# Side-chain swaps in a nanobody against Enterococcus signal peptidase I

Target, Enterococcus signal peptidase I: MKQNNLNQQTADLGKEQAVDSKFASTPESKKKKVKKRLILILAFLGLATLGFFHTRYIIHPVSGSSMEPTIHDGAQVVIEKTQKVQRYSVVAFSVSKEPGMFVKRIVGIPGDSILVQKQTLILDLGGKGTFQSTLRLELSESIAAELAGKTRIPPNCYFMLGDNTDVSQDSRRFGYVKKTQIEGVLKSIFP

Starting nanobody (VHH): QVQLQESGGGLVQPGGSLRLSCAASGSTFFGDVVGWYRQAPGKQREPVAISFTIGRTAYAEPVKGRFTISRDNAQNKVYLQMNSLKPEDTAVYYCWLSRAESYSESWGQGTQVTVSS

Modelled complex:
Amino acid sequence: MKQNNLNQQTADLGKEQAVDSKFASTPESKKKKVKKRLILILAFLGLATLGFFHTRYIIHPVSGSSMEPTIHDGAQVVIEKTQKVQRYSVVAFSVSKEPGMFVKRIVGIPGDSILVQKQTLILDLGGKGTFQSTLRLELSESIAAELAGKTRIPPNCYFMLGDNTDVSQDSRRFGYVKKTQIEGVLKSIFP
Amino acid sequence: QVQLQESGGGLVQPGGSLRLSCAASGSTFFGDVVGWYRQAPGKQREPVAISFTIGRTAYAEPVKGRFTISRDNAQNKVYLQMNSLKPEDTAVYYCWLSRAESYSESWGQGTQVTVSS
Repeated sequence: MKQNNLNQQTADLGKEQAVDSKFASTPESKKKKVKKRLILILAFLGLATLGFFHTRYIIHPVSGSSMEPTIHDGAQVVIEKTQKVQRYSVVAFSVSKEPGMFVKRIVGIPGDSILVQKQTLILDLGGKGTFQSTLRLELSESIAAELAGKTRIPPNCYFMLGDNTDVSQDSRRFGYVKKTQIEGVLKSIFP
Repeated sequence: QVQLQESGGGLVQPGGSLRLSCAASGSTFFGDVVGWYRQAPGKQREPVAISFTIGRTAYAEPVKGRFTISRDNAQNKVYLQMNSLKPEDTAVYYCWLSRAESYSESWGQGTQVTVSS
């Protein structure tokens, strides 16, 4: 096995030609330069990946039980930053004058037919004003008064509902969420 | 992508019962909104029963008290128990699912239910 002798011979020739080509590195110096370049490239790719992820996603813990059983208290959620939503999307949004981010399900979308009877919202699930399939929700007095006499969900307005309806604070208490308040849609849940 | 397969349709006499089953394949989460739609000849597809989550369901008025939606999250199956069937229940029945972890929905191919003497 004579591979070490060949490597030493090429290293010796490299040192002699380093004098002629002071312009060429020794084998050990080339390895260190390549290693430094690889480290810098990997660090740059890592930073670029983190930056891209940070611009597209939010990772946030969920506190409370309002979305049980879909999202457990203390779970981490990944939110994709988008306002592209549909009926029954789980979304993150802000509420005026409330700190933090809410996570709820869209159950009413713009143009949906509604009826308010006293404090009961009757949401037409078919969306065409037939009221053959309905979702009935108890509103706060203030929201019932606000929605009284309305027949449709306005443009760019969404009605939010927590999956754990008995404990959730949602559109039944704070009214519609506007599209501009939506920060993103649920992408993933970590236990 | 979740794929849905319905079964349990067929011909039944008025007053009879059927149990529809829907098997989901692929990745599913707790908290998916699942349901059944139907389309009678010459009519638009309409919701029949929707299961929003544990303990919350919505039914079309014509089927309340007669139809029961249920789901088995461990087996990724959704059922529709249809009792006291009437001729106006004749339709193609579709399983439907809206994913909690995406903004996509899936439809089954449909199963025919015919209520006729």

The site combines target strands, including Y88–V90, R105, T134–L137 and V185–I189, with loops around P69, Q86, S133 and D163. The binder meets it with all three CDRs and part of its framework. Residues are numbered sequentially along each chain, without an antibody numbering scheme.

All structures and binding changes here are computed, and none is measured. Each variant makes one swap in the current lead, the best design so far, and is compared with it.

## 1. E105K

Binder E105, in CDR3, only grazes target Q86. Does the E105K variant bind more tightly than the starting design?

Result: No, predicted binding is weaker. The variant cannot be placed reliably on the target. Reversing the charge may disturb the loop or its electrostatic surroundings, but so faint a contact explains little.

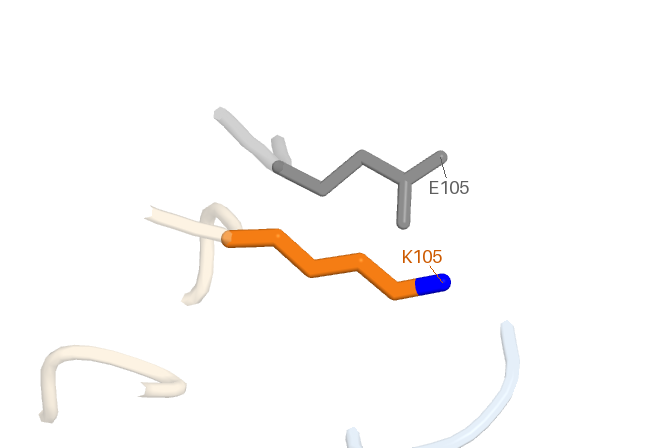
E105K, with the old side chain gray and the new one orange; target residues, blue in the close-ups, are too distant to appear here. The close-ups each come from a single predicted structure, whose polar contacts are dashed; some don't hold up in repeat predictions, and the text doesn't count them.

## 2. I54L

Binder I54, in CDR2, rests against target P69. Does I54L compromise binding?

Result: Yes, binding is predicted to suffer, and the binder's placement becomes uncertain. Leucine is the same size as isoleucine but branches farther from the backbone, a shape that may fit poorly here.

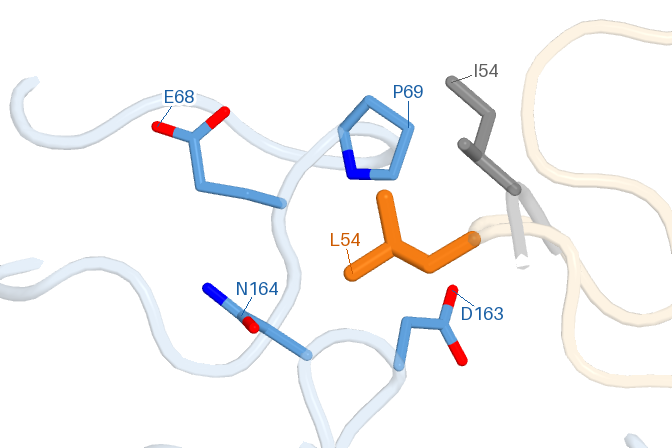
I54L beside target E68, P69, D163 and N164.

## 3. I54Y

The current lead still has I54 against target P69. Can I54Y be made without losing binding?

Result: No, predicted binding drops sharply, again without a dependable model of the complex. Together with leucine, this suggests little room for bulk farther from the backbone.

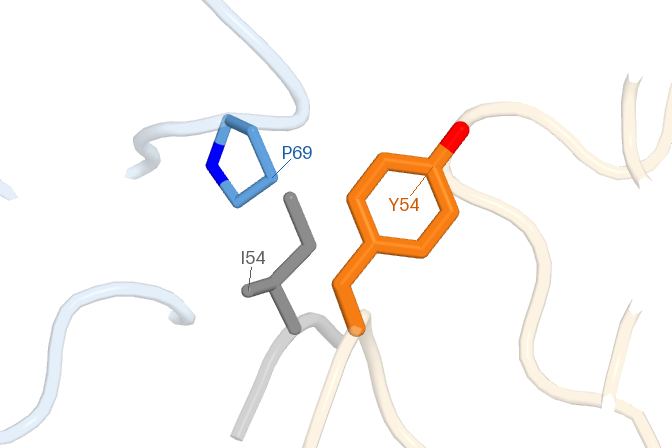
I54Y beside target P69.

## 4. E101L

Binder E101, in CDR3, lies against target I189 and hydrogen-bonds to its backbone. What would you expect from E101L?

Result: Expect stronger binding. Leucine gives up the hydrogen bond but lies along target L186, K187, S188 and I189. This partly nonpolar strand may favor a hydrocarbon chain, though shedding the acid could matter as much as the added packing. The variant becomes the current lead.

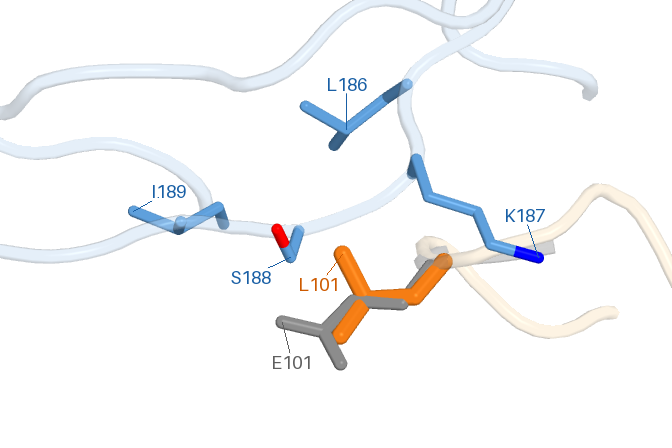
E101L along target L186, K187, S188 and I189.

## 5. Y103N

In the current lead, CDR3 residue Y103 leans on target Q86, S89 and V185. Does the Y103N variant bind more tightly?

Result: Yes, it is predicted to, and the swap is kept. N103 hydrogen-bonds to target S89 and the K84 backbone, bonds to Q86 through its own backbone, and still touches V185. These bonds apparently outweigh two losses: binder L101's contact with target K187, and binder S102's backbone bond with target L186.

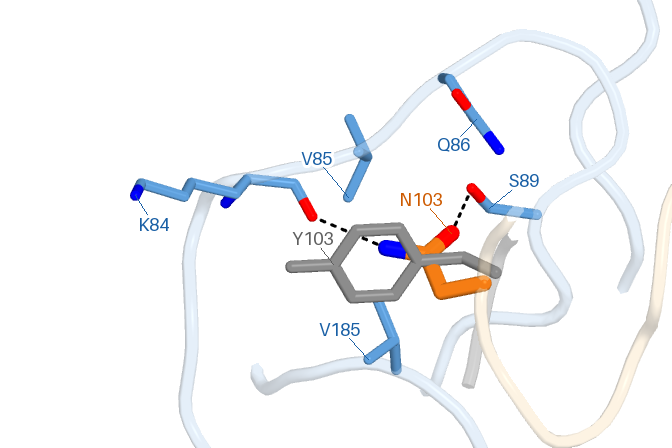
Y103N among target K84, V85, Q86, S89 and V185.

## 6. N103D

Binder N103 now bonds with target K84, Q86 and S89 and touches V185. Does N103D compromise binding?

Result: Yes, severely, according to the prediction. The Q86 bond and V185 contact survive, but the K84 and S89 bonds disappear. Aspartate has nearly the same shape but lacks the amide NH2, so the site probably needs a neutral hydrogen-bond donor.

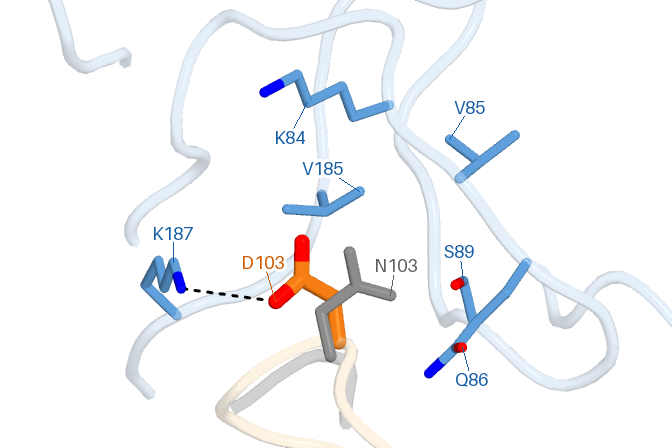
N103D among target K84, V85, Q86, S89, V185 and K187.

## 7. A100E

Binder A100, in CDR3, brushes target V90, R105 and L186. Can A100E be made without losing binding?

Result: No, a large loss is predicted, and no trustworthy binding arrangement emerges. Although target R105 offers an opposite charge, a long acidic side chain may be hard to accommodate beside nonpolar V90 and L186.

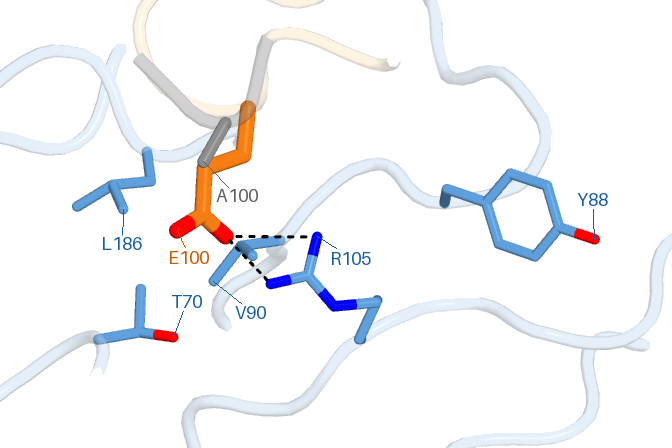
A100E near target T70, Y88, V90, R105 and L186.

## 8. S98F

Binder S98, in CDR3, sits against target Y88. What would you expect from S98F?

Result: Expect tighter binding. The ring covers target Q86, Y88 and S89, and binder A100 now settles against target V90. Phenylalanine probably fills space that serine leaves open beside the tyrosine. This swap joins the current lead.

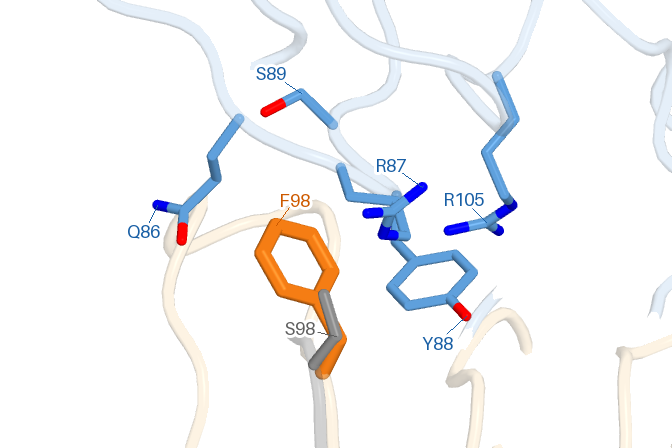
S98F near target Q86, R87, Y88, S89 and R105.

## 9. N103L

Binder N103 retains its bonds to target K84, Q86 and S89 and its contact with V185. Does the N103L variant bind more tightly than the current lead?

Result: No, modelled binding is far weaker. Leucine touches only S89, and all these hydrogen bonds are gone. Elsewhere, binder R56 gains contact with target T165 while binder I54 loses target D163. With both aspartate and leucine faring badly, asparagine's amide looks more important than its size.

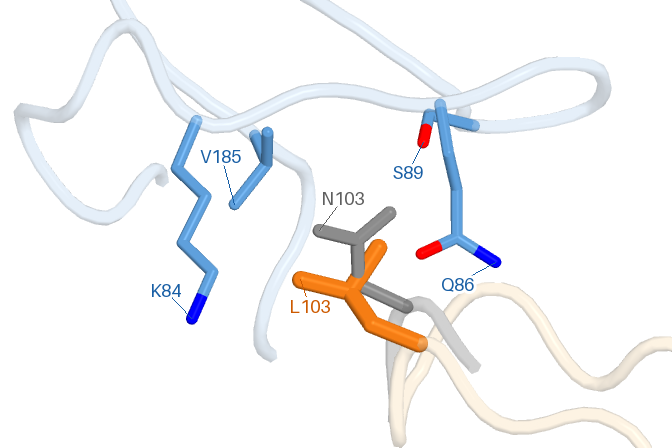
N103L among target K84, Q86, S89 and V185.

## 10. F98N

Binder F98 spans target Q86, Y88 and S89. Does F98N compromise binding?

Result: Yes, predicted binding falls steeply. Asparagine still touches Y88 and adds a hydrogen bond to the target's R87 backbone, but it loses Q86 and S89, and binder A100 loses target V90. One hydrogen bond seems a poor trade for the ring's broad coverage.

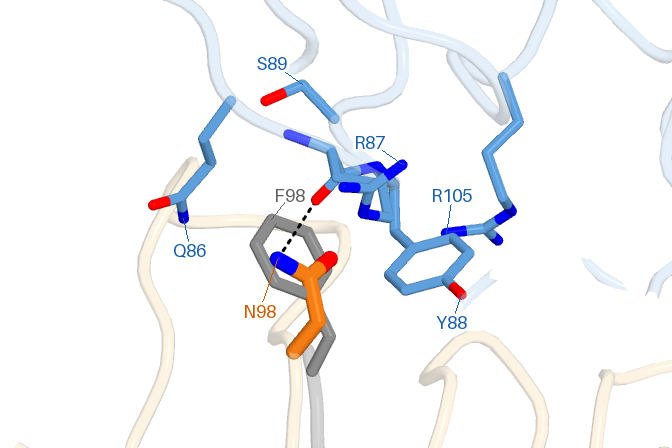
F98N near target Q86, R87, Y88, S89 and R105.

## 11. A58V

Binder A58, in CDR2, makes only glancing contact with target L125 and T134. Can A58V be made without losing binding?

Result: Yes, binding is predicted to improve. Valine nestles against target L125, S133, T134 and L135, its two extra methyl groups likely filling a gap by the leucines. The variant becomes the current lead.

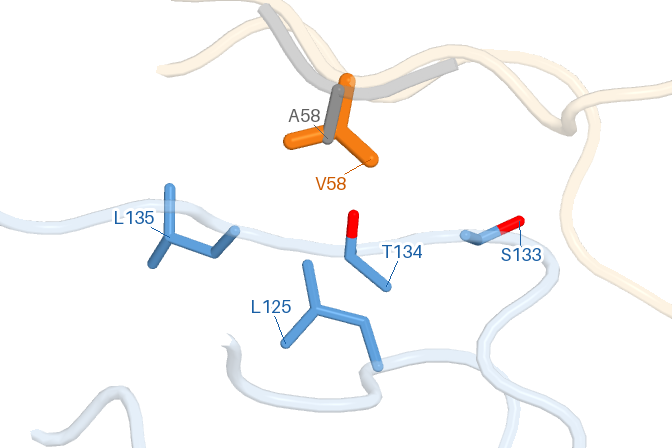
A58V against target L125, S133, T134 and L135.

## 12. I54G

In the current lead, binder I54 contacts target E68, P69, D163 and N164. What would you expect from I54G?

Result: Expect roughly unchanged binding, so I54 stays. Glycine only skims P69 and D163, and binder R56 comes near the like-charged target R172. The contacts do not explain why this costs so little. Position 54 seems to tolerate empty space better than ill-fitting bulk, although leucine and tyrosine were tried in an earlier design.

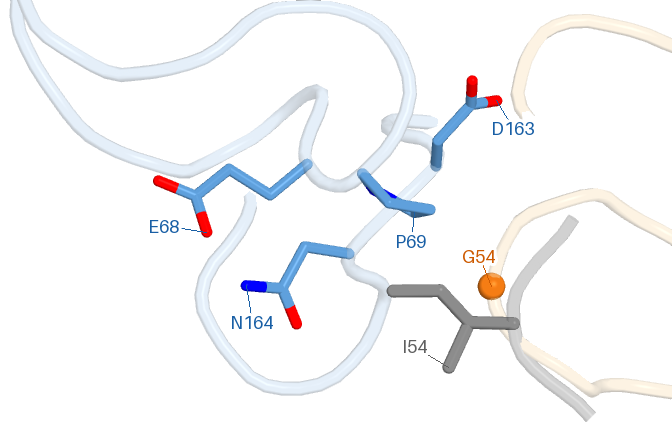
I54G beside target E68, P69, D163 and N164.

## 13. A100V

Binder A100 rests on target V90. Does the A100V variant bind more tightly than the current lead?

Result: No, predicted binding is essentially unchanged, and A100 is retained. Valine keeps the V90 contact, while binder F30 loses target P69 and binder L101 loses target S188. A small nonpolar residue appears sufficient, with no reward for modest growth.

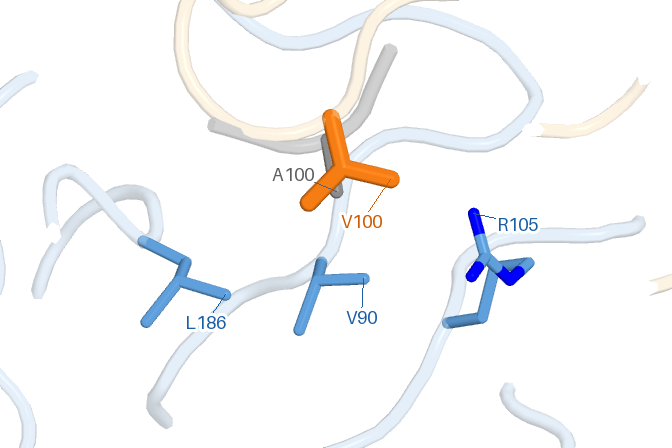
A100V near target V90, R105 and L186.

## 14. L101K

Binder L101 lies along target L186, S188 and I189. Does L101K compromise binding?

Result: No, computed binding is about the same, and the current lead keeps L101. Lysine touches only I189, presumably through its hydrocarbon stem. This suggests that the earlier gain owes more to removing glutamate than to leucine's wider contacts.

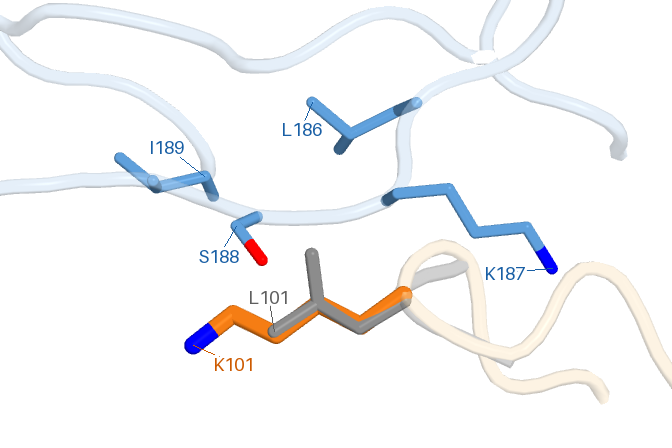
L101K along target L186, K187, S188 and I189.

## 15. T53P

Binder T53, in CDR2, touches and hydrogen-bonds to target D163. Can T53P be made without losing binding?

Result: Yes, binding is expected to hold steady, though without a gain the swap is not kept. Proline loses the bond but presses on target P69 as well as D163. The added packing may compensate, or the bond may contribute little.

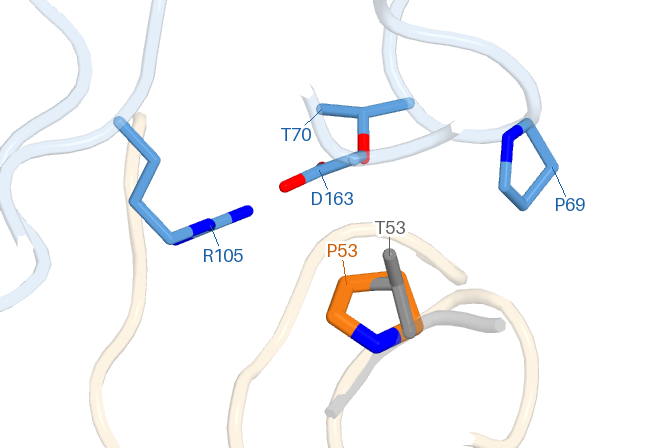
T53P near target P69, T70, R105 and D163.

## 16. F29I

Binder F29, in CDR1, has no lasting contact with the target. What would you expect from F29I?

Result: Expect little change in binding. Isoleucine also makes no lasting contact, so the position probably contributes little directly. F29 stays.

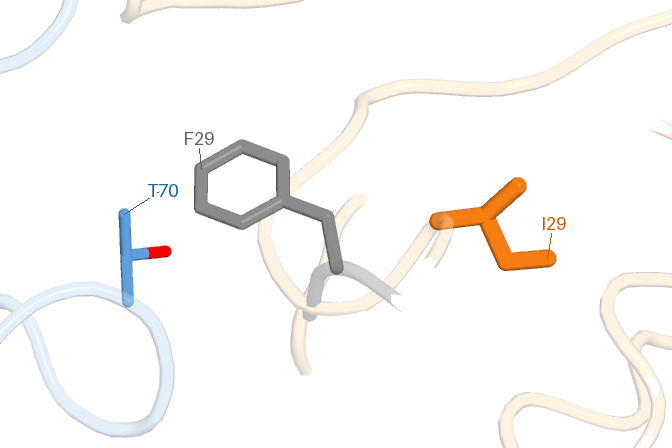
F29I near target T70.

## The final design

The best design is variant 11, carrying A58V, S98F, E101L and Y103N. It is predicted to bind far better than the starting nanobody, and its interface is modelled with confidence.

Final sequence: QVQLQESGGGLVQPGGSLRLSCAASGSTFFGDVVGWYRQAPGKQREPVAISFTIGRTVYAEPVKGRFTISRDNAQNKVYLQMNSLKPEDTAVYYCWLFRALSNSESWGQGTQVTVSS

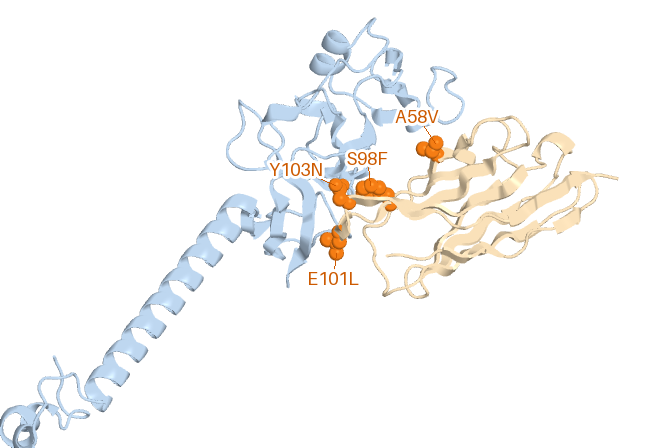
The final complex, with the target pale blue, the binder pale orange and side chains that differ from the start shown as orange spheres.

## What this target wants

The predictions favor nonpolar cover around target Y88, supplied by binder V33, F52, W96 and especially an aromatic ring at 98. They also favor a compact hydrophobic residue at 58 against target L125 and L135, and asparagine at 103, bonding to target S89 and the K84 backbone. Binder 100 suits a small nonpolar residue, while 101 accepts leucine or lysine. Backbone hydrogen bonds link binder G31 to target R105, R56 to R136 and E61 to Q132, though no swap probes them.

The predictions argue against acids at binder 100, 101 and 103, leucine or tyrosine at 54 and 103, small polar residues at 98, and lysine at 105. The swaps F29I, T53P and I54G are tolerated but bring no predicted gain.